Reshaping a nanobody interface on a thioesterase domain

The target is a thioesterase domain-containing protein from Marinibacterium profundimaris, and the sequence used may be one domain of it: MPISKLAPPWMDIAPIQLPGREGRRTEPPESSLESAARAAATAIAADAERPFALFGHSLGGRLAARVAQILGNDAALWPNDADGAAEAGPAPDHLFISATTPTYRAAPISHLDDAAFTEAVRARFTGTPTAIFDTPGVWDIYRPTLRADLGLLETAPDFTGALPCPVTLIGGRQDATAPAARLSDWGPHATAGSTTCLLDVDHFALRSHAQAYLDLIGEALGPAAARKQGS

The binder is a nanobody, a single antibody domain of 121 residues that contacts its target mainly through three loops, CDR1 to CDR3. The starting design was: QVQLVETGGGSVQAGDSLTLSCAASERISDFFSVGWYRQVPGKEREPVAALFVKVGETNYADSVEGRFTISRDNAKNTMYLRMSSLKPEDTAVYYCAALRLGFLLEAIEYWGQGTQVTVSS

Modelled complex:
């Protein structure tokens, strides 16, 4: 069931696609987390209705955090500069960061040849669904995308500075890939306030447990706020 | 909840053609891949054909290459397996399947109920 059909009627879900993926697979992928975040922020600023929130999971969480900073710090990004004199743009009303940390701590593997990369991925991500590796053709086609995603994390500088809005940090109690205990690393950056919420999920449960994430988001935003969510 | 429903199975003679259909409850364009598998009693389910939706590539088992064609109709949310020059060895239960990928190795598999194809010599 698509996430948009699980959401309450007051919430619009607007997924953001990156170049080189899904319907944009013929475009070059972004080569850095910063350039991917700027592309996403530009798209959001062109389209977003206020109020809005951002949600990101795993790599998407690091990306969403940087997108929030860019949107809040760059008034020129917004095509309808309402006061014309503002130095900062409107921040998201809320940021949800799921299953990630501001600093990438794992040893880089995105540079390895295909065989060594495959072995490193299998060793690091032991909860990976077998369909990815065991179904003919899947891994060969998916591997470049995963390599690019890991490359974005591996080459990203440590997250610095303040997040411009309240933050909800979401962790999985069974998440061995991004342990929930590490969510506190966001604390120095969440200067507008943070809340940590735990779900009974592992790292790979976003789609299979989508209702639990939407319920958590809805509780944090509330129907009276009439907020919108982006990612 | 994704549902996949196969139709079009049946009994045919060697050399005949048959087209299987798989109707999906969601858009075919939303999956990473869609495909067909088959199973002979007492043996493991084996891949037959796959369509990697986003890149447009297809993959076929050696035993069916040149005889079988996977395709789709996005307007009908349906994928097809056109089987030509059928052999008795193609007798099996045929299953459609779909794979959805998320971020960083998140994946969900969906399977149909299966449809019998019998090819008489």
């Amino acid at each position: 069931m698509p996430i948009s059909k699980l959401a309450p009627p007051w919430m619009d879900i607007a997924p953001i696609q990156l170049p080189g993926r899904e319907g944009r697979r013929t475009e070059p992928p972004e080569s850095s987390l910063e350039s991917a975040a700027r592309a996403a922020a530009t798209a959001i600023a062109a389209d977003a209705e206020r109020p809005f929130a951002l949600f990101g999971h795993s790599l998407g969480g690091r990306l969403a955090a940087r997108v929030a900073q860019i949107l809040g710090n760059d008034a020129a990004l917004w095509p309808n500069d309402a006061d014309g004199a503002a130095e900062a743009g409107p921040a998201p009303d809320h940021l949800f960061i799921s299953a990630t940390t501001p600093t990438y701590r794992a040893a880089p593997i995105s540079h390895l040849d295909d065989a060594a990369f495959t072995e490193a991925v299998r060793a690091r991500f032991t909860g990976t669904p077998t369909a990815i590796f065991d179904t003919p053709g899947v891994w060969d086609i998916y591997r470049p995308t995963l390599r690019a995603d890991l490359g974005l994390l591996e080459t990203a500088p440590d997250f610095t500075g303040a997040l411009p809005c309240p933050v909800t940090l979401i962790g999985g109690r069974q998440d061995a890939t991004a342990p929930a205990a590490r969510l506190s690393d966001w604390g120095p950056h969440a200067t507008a306030g943070s809340t940590t919420c735990l779900l009974d999920v592992d790292h790979f449960a976003l789609r299979s447990h989508a209702q639990a994430y939407l319920d958590l988001i809805g509780e944090a935003l509330g129907p009276a706020a009439a907020r919108k969510q982006g990612s | 909840q994704v549902q996949l429903v196969e139709t079009g199975g049946g009994s045919v003679q060697a050399g005949d053609s048959l087209t299987l259909s798989c109707a999906a409850s969601e858009r075919i364009s939303d999956f990473f891949s869609v495909g067909w598998y088959r199973q002979v009693p007492g043996k493991e389910r084996e891949p037959v054909a796959a369509l990697f939706v986003k890149v447009g590539e297809t993959n076929y088992a050696d035993s069916v290459e040149g005889r079988f064609t996977i395709s789709r109709d996005n307007a009908k949310n349906t994928m097809y397996l056109r089987m030509s020059s059928l052999k008795p060895e193609d007798t099996a239960v045929y299953y459609c399947a779909a794979l959805r990928l998320g971020f960083l190795l998140e994946a969900i598999e969906y399977w149909g109920q299966g449809t019998q194809v019998t090819v008489s010599s």

Residues are numbered sequentially along each chain, not by an antibody scheme. All the structures and outcomes described here were computed; none was measured. Substitutions were tried in turn, each time on the best design so far.

The site on the target combined a greasy patch with charged edges. Target residues Ile132, Val138, Ile141 and Tyr142 formed much of the patch, with Phe125, Leu146 and Phe204 close by. In the starting design, binder Phe32 (CDR1) and Phe52 (CDR2) lay against Val138 and Ile141, while Leu101 and Leu105 (CDR3) covered Ile132 and Tyr142. At the edges, binder Lys54 paired with target Glu22, and binder Arg100 sat beside target Arg207, which carries the same charge.

The first mutant carried Glu106Leu, in CDR3. Glu106 had lain against target Phe204, Leu206 and Arg207, and its side chain had hydrogen-bonded to the backbone of the last two. The thing to know about Glu106Leu is that it was predicted to leave the interaction with the target about as it was. Leu106 only grazed Leu206, and the nanobody settled in a different pose. Leucine's side chain cannot hydrogen-bond, so the new pose presumably made up the loss, though the contacts do not show how. The starting design was kept.

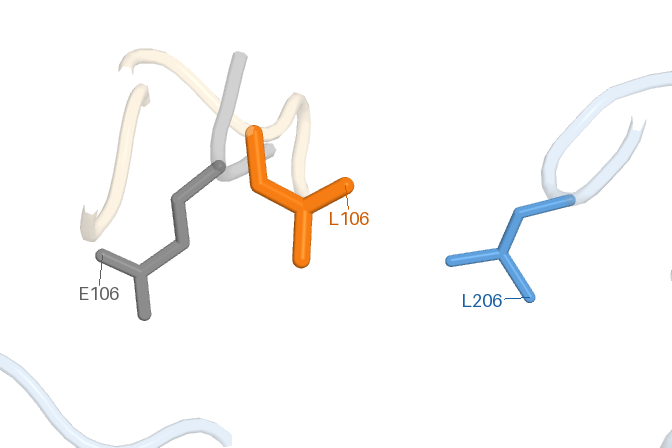
Close-up of Glu106Leu, with the old side chain in gray, the new one in orange and target residue Leu206 in blue. Each close-up shows one of several predicted models, with close polar atoms joined by dashes; the description keeps to bonds found in a majority of the models.

The next mutant combined Lys54Gly in CDR2 with Phe103Ser and Glu109Leu in CDR3. Lys54 had formed a salt bridge with target Glu22 and a backbone hydrogen bond to Arg25. Phe103 had only brushed His57, and Glu109 had rested on Ala131. Note on this mutant: predicted binding went up by a large margin. Gly54 made no steady contact, Ser103 lightly touched His57, Ser58, Phe204 and Leu206, and Leu109 lightly touched Ala131 and Thr135. Elsewhere, binder Glu26 reached Met1 and Pro2, and the backbone of Leu104 bonded to Tyr142. Uncharged leucine probably suited Ala131 better than glutamate did, but the three effects cannot be separated. All three substitutions were carried forward.

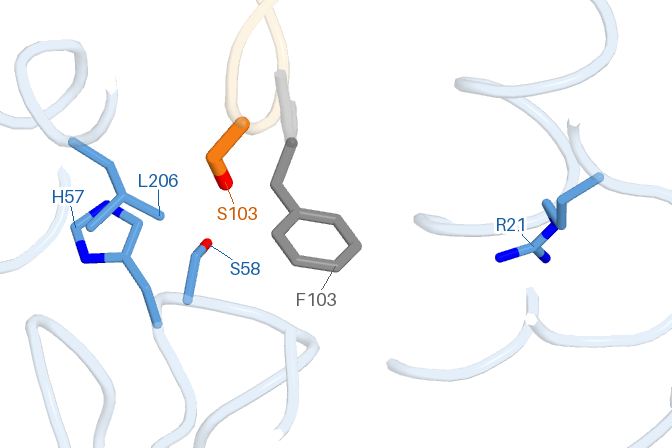
Close-up of Phe103Ser, with target residues Arg21, His57, Ser58 and Leu206.

Leu104Met, Glu106Val and Ile108Ser, all in CDR3, came together in the next mutant. Leu104 had covered target Ser58, His203 and Phe204. Glu106 had lain along Phe204 to Arg207, with side-chain hydrogen bonds to the backbone of Leu206, Arg207 and Ser208 and another to Ser208. Ile108 had rested on Arg207 and Ser208. After these substitutions, the predicted affinity for the target was far lower. The model gave no pose reliable enough to read new contacts from. Valine could not replace glutamate's hydrogen bonds, which may have contributed, but this mutant alone cannot assign the blame. The best design so far stood.

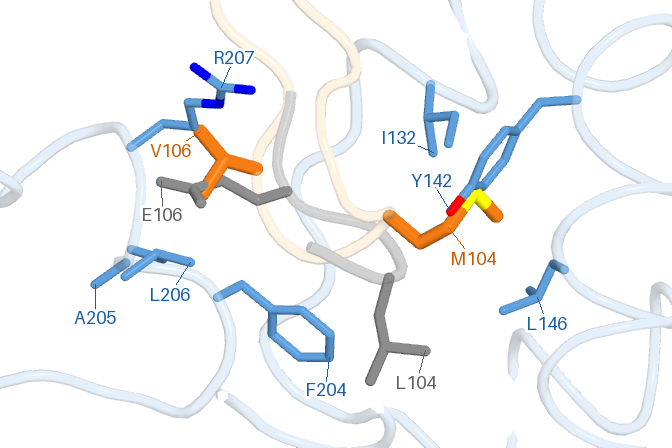
Close-up of Glu106Val and Leu104Met laid onto the earlier design's pose, with target residues including Tyr142, Phe204, Leu206 and Arg207.

Another mutant joined Glu26Leu in CDR1 to Leu105Trp and Glu106Gln in CDR3. Glu26 had touched target Met1 and Pro2 and hydrogen-bonded to the backbone of Met1. Leu105 had been surrounded by Val121, Phe125, Thr128, Ile132, Leu146 and Phe204, and Glu106 had kept the contacts just described. The thing to know about this trio is that it was predicted to weaken the interaction with the target severely. Again the placement was too uncertain to interpret. Tryptophan is much larger than leucine and may not have fitted among so many neighbors, though the other two changes could also have mattered. None was kept.

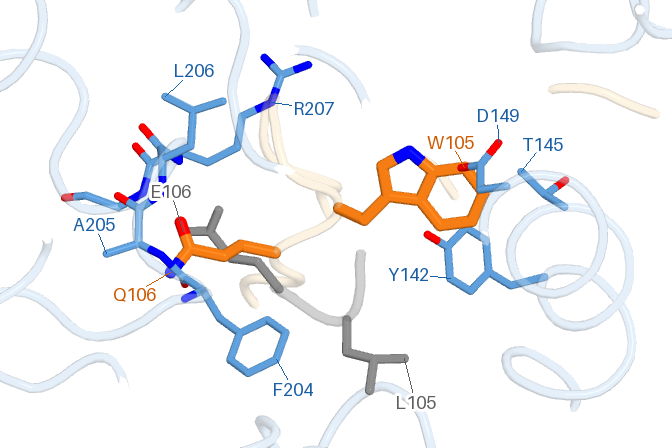
Close-up of Leu105Trp and Glu106Gln laid onto the earlier design's pose, with target residues including Tyr142, Asp149, Phe204 and Arg207.

Arg100Asp and Leu104Met, both in CDR3, were paired next. Arg100 had lain against target Arg207, and Leu104 had touched Ser58, His203 and Phe204 while its backbone bonded to Tyr142. Note on Arg100Asp + Leu104Met: predicted binding went up. Asp100 formed a salt bridge with Arg207 and a hydrogen bond to the backbone of Met1. Met104 kept its backbone bond and moved onto Ser58, Leu59, Leu150 and Leu153, while Ser103 gained a hydrogen bond to Asp149. Replacing a like charge with an opposite one beside Arg207 probably helped, although methionine's share is unknown. Both substitutions were carried forward.

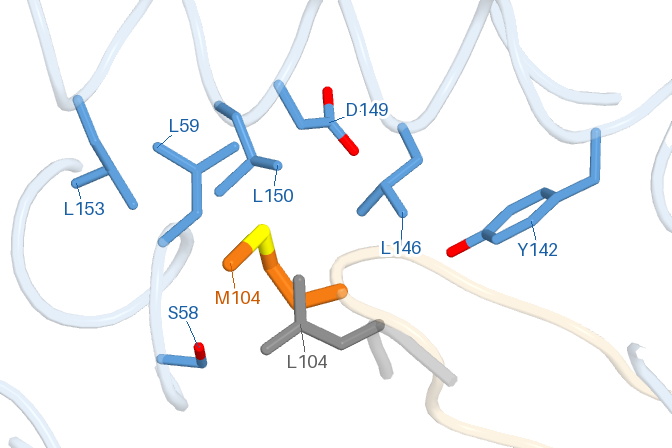
Close-up of Leu104Met, with target residues Ser58, Leu59, Tyr142, Leu146, Asp149, Leu150 and Leu153.

Three more CDR3 substitutions followed in one mutant: Ser103Asn, Ala107Met and Leu109Met. Ser103 had hydrogen-bonded to target Asp149, Ala107 had rested on Pro129 and Ile132, and Leu109 on Ala131. After these substitutions, the predicted affinity for the target was far lower. Asn103 merely grazed Tyr142, Met107 lay on Ala131 and Ile132, and Met109 skimmed Thr135. Losing the bond to Asp149 may have hurt, but the larger side chain at 107 is an equally open explanation. The best design so far was unchanged.

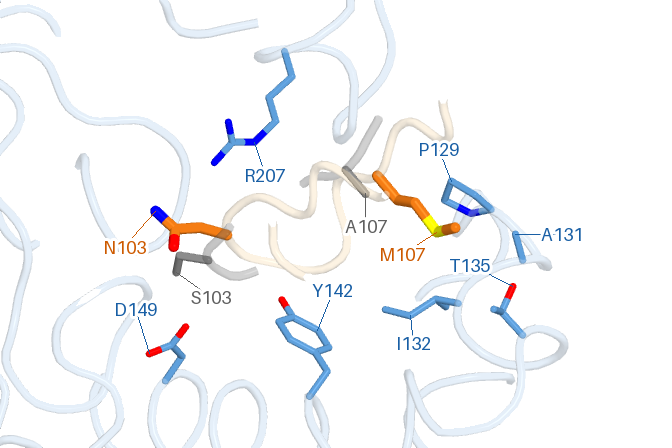
Close-up of Ala107Met and Ser103Asn, with target residues including Pro129, Ile132, Tyr142 and Asp149.

The next mutant paired Glu26Tyr in CDR1 with Tyr110Leu in CDR3. Glu26 had touched target Pro2 and formed a salt bridge with Lys5; Tyr110 had only skimmed Met1. The thing to know about this pair is that it was predicted to leave the interaction with the target about the same. Tyr26 still covered Lys5, Leu110 found no steady partner, and binder Val2 and Ser25 picked up contacts with Pro2 and Lys5. Those small gains may have offset the lost salt bridge. Neither substitution was adopted.

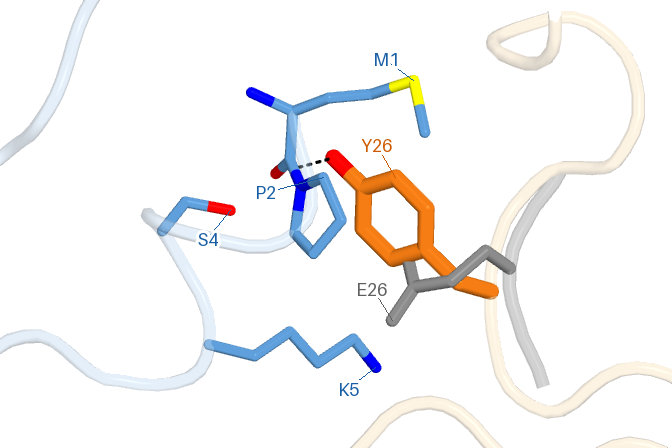
Close-up of Glu26Tyr, with target residues Met1, Pro2, Ser4 and Lys5.

Ala107Asn and Ile108Leu changed neighboring CDR3 residues. Ala107 had lain on target Pro129 and Ile132, and Ile108 on Arg207 and Ser208. Note on Ala107Asn + Ile108Leu: predicted binding went up. Both new side chains kept the same partners as the old. Elsewhere, binder Tyr37 gained a hydrogen bond to Thr135 and Asn59 reached Pro136, while Leu105 lost Ile132 and Leu109 lost Ala131. The contacts do not clearly explain the gain or divide it between the two. Both were carried forward.

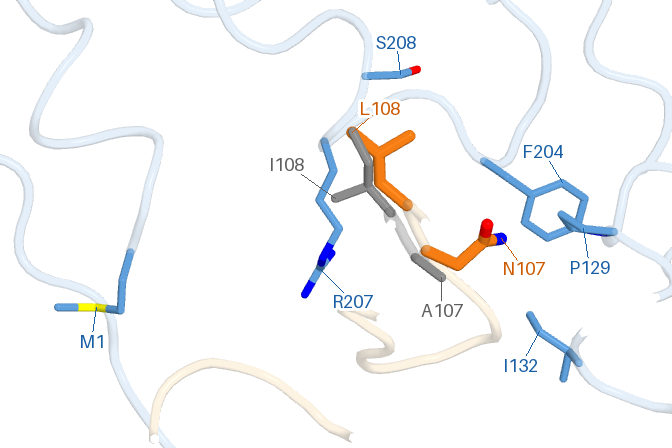
Close-up of Ala107Asn and Ile108Leu, with target residues Met1, Pro129, Ile132, Phe204, Arg207 and Ser208.

Glu106Val was then made alone. In the best design so far, Glu106 hydrogen-bonded to target His57 and to the backbone of Leu206, and lay against Phe204, Leu206 and Arg207. After Glu106Val, the predicted affinity for the target was far lower, and no trustworthy pose emerged. With nothing else altered, the loss belonged to this substitution. Valine is shorter and cannot hydrogen-bond through its side chain, the likeliest reason. Glutamate stayed.

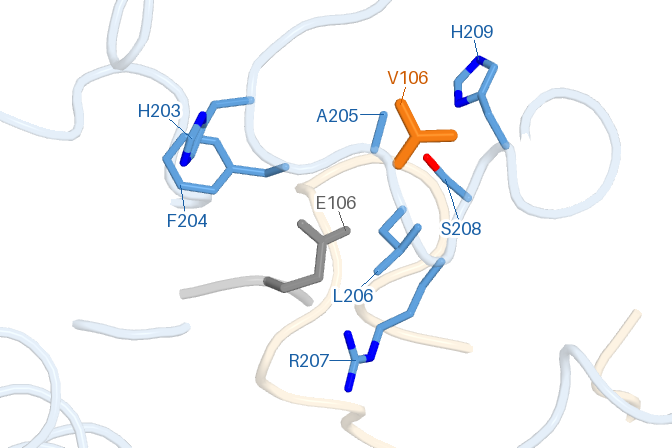
Close-up of Glu106Val laid onto the earlier design's pose, with target residues including Phe204, Leu206, Arg207 and Ser208.

Asn59Pro in CDR2 was combined with Ser103Arg in CDR3. Asn59 had rested on target Pro136, and Ser103 had hydrogen-bonded to Asp149. The thing to know about Asn59Pro + Ser103Arg is that it was predicted to weaken the interaction with the target greatly. The modelled placement could not be relied on. Arginine is far bulkier than serine, so an opposite charge to Asp149 may not have been enough, but proline's part was not isolated. Both were dropped.

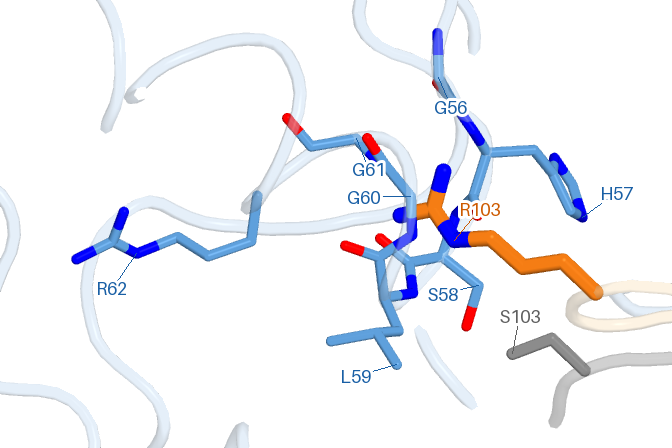
Close-up of Ser103Arg laid onto the earlier design's pose, with target residues including His57, Ser58, Leu59 and Arg62.

Phe52Val, in CDR2, was also tested alone. Phe52 had covered target Gly137, Val138 and Ile141. Note on Phe52Val: predicted binding went up. Val52 still met Val138 and Ile141, while binder Glu57 gained contact with Ile141 and Asn59 with Gly137. The smaller side chain probably let these neighbors come closer while staying nonpolar itself. Valine was carried forward.

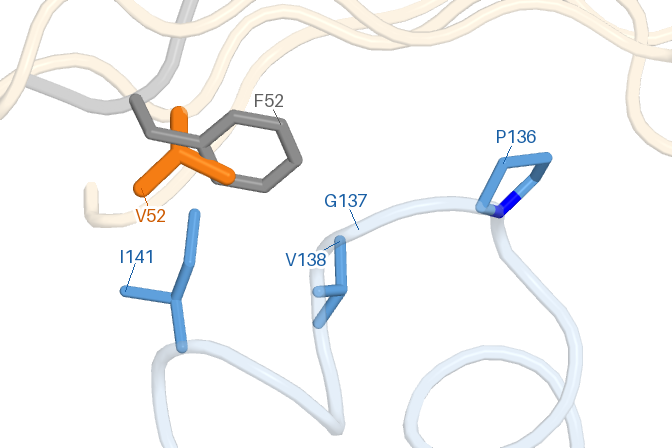
Close-up of Phe52Val, with target residues Pro136, Gly137, Val138 and Ile141.

The next mutant joined Ser33Ala in CDR1, Val55Thr in CDR2 and Glu106Val in CDR3. Ser33 had grazed target Val138, Val55 had lain on Ile141, and Glu106 had bonded to His57 and the backbone of Leu206. After these substitutions, the predicted affinity for the target was far lower, with no dependable pose. Glu106Val had done the same alone, so it probably accounted for much of the loss; the other two remain unjudged. The best design so far stood.

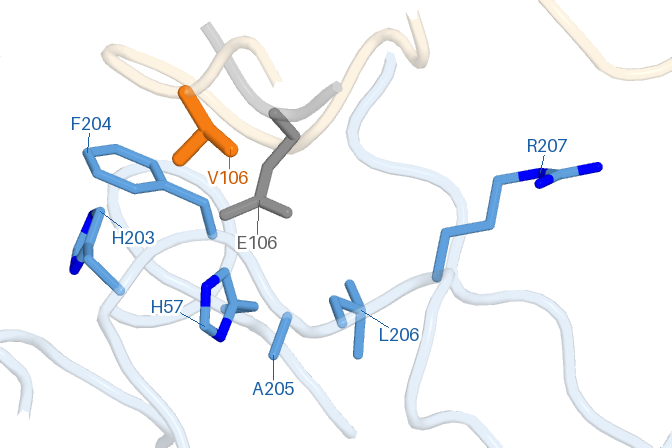
Close-up of Glu106Val, with target residues His57, His203, Phe204, Ala205, Leu206 and Arg207.

Ser33Glu in CDR1 was tried with Ser103Pro in CDR3. Ser33 had grazed target Val138, and Ser103 had hydrogen-bonded to Asp149. The thing to know about Ser33Glu + Ser103Pro is that it was predicted to weaken the interaction with the target greatly. No pose was firm enough to show new contacts. Proline's side chain cannot hydrogen-bond to Asp149, a possible cause, but a charge beside Val138 may also have hurt. Neither was kept.

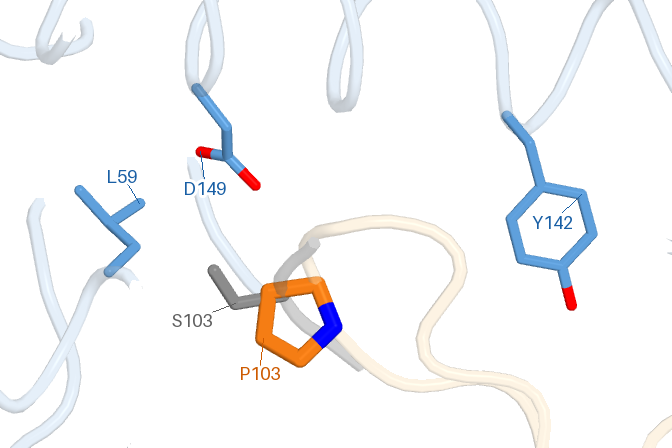
Close-up of Ser103Pro, with target residues Leu59, Tyr142 and Asp149.

Phe32Gln in CDR1 was combined with Leu101Met and Asn107Ala in CDR3. Phe32 had covered target Val138, Ile141 and Tyr142; Leu101 had met Ile132 and Tyr142; and Asn107 had met Pro129 and Ile132. Note on this mutant: predicted binding went down sharply. Gln32 held no steady contact, whereas Met101 and Ala107 kept their predecessors' partners, Met101 adding Val138. Binder Tyr37 also lost its bond to Thr135. Polar glutamine was probably a poor replacement for phenylalanine on this greasy patch, though the three were not tested apart. None was adopted.

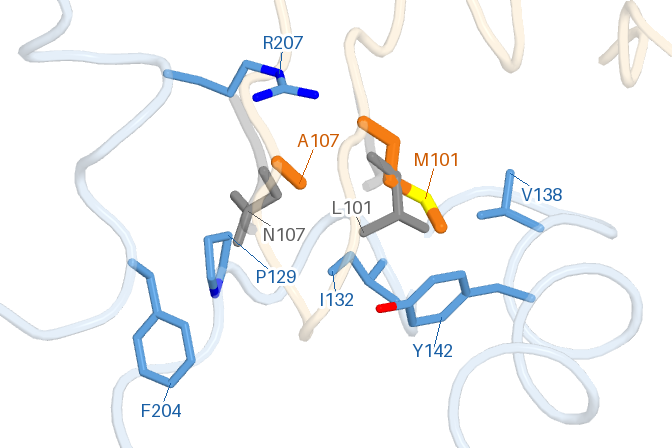
Close-up of Leu101Met and Asn107Ala, with target residues Pro129, Ile132, Val138, Tyr142, Phe204 and Arg207.

The best design overall was therefore the one completed by Phe52Val. It carried eight substitutions, Phe52Val + Lys54Gly + Arg100Asp + Phe103Ser + Leu104Met + Ala107Asn + Ile108Leu + Glu109Leu, and was predicted to bind far better than the starting design: QVQLVETGGGSVQAGDSLTLSCAASERISDFFSVGWYRQVPGKEREPVAALVVGVGETNYADSVEGRFTISRDNAKNTMYLRMSSLKPEDTAVYYCAALDLGSMLENLLYWGQGTQVTVSS

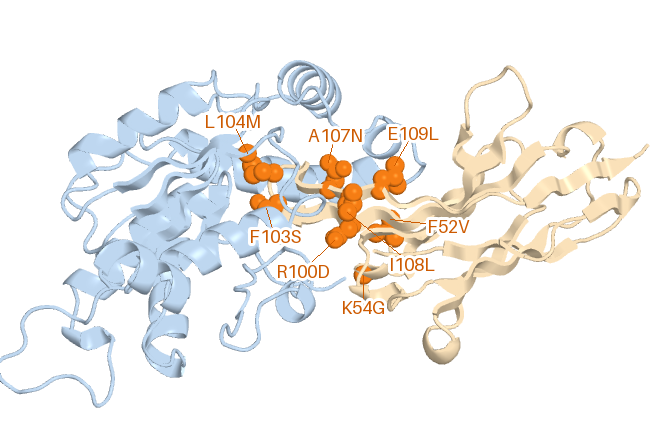
The whole final complex, with the target in pale blue, the binder in pale orange and the side chains that differ from the start as orange spheres.

What this target wants, as far as the predictions go, is a nonpolar center with a few well-placed polar contacts around it. For the center, they favor nonpolar side chains at binder positions 32, 52, 101, 104 and 105, facing Val138, Ile141, Tyr142, Ile132 and the neighboring Phe125, Leu146 and Phe204. Valine at 52 is the best supported of these, because it was tested alone; the warnings against glutamine at 32 and tryptophan at 105 come from combined mutants. Around the center, the predictions favor glutamate at 106, bonded to His57 and Leu206. Valine there failed alone and in company, while leucine was neutral, but only in the starting design and in another pose. They also favor an acid at 100 facing Arg207, and a small serine at 103 facing Asp149, where asparagine, arginine and proline each appeared only in losing combinations. Asparagine at 107 and leucine at 108 came in together, so their separate worth is unknown. The salt bridge from Lys54 to Glu22 seemed dispensable, and changes at 26 and 110 made little difference together. The main things to avoid are a like charge beside Arg207, the loss of Glu106, and bulk or polarity where the nonpolar center is already well filled.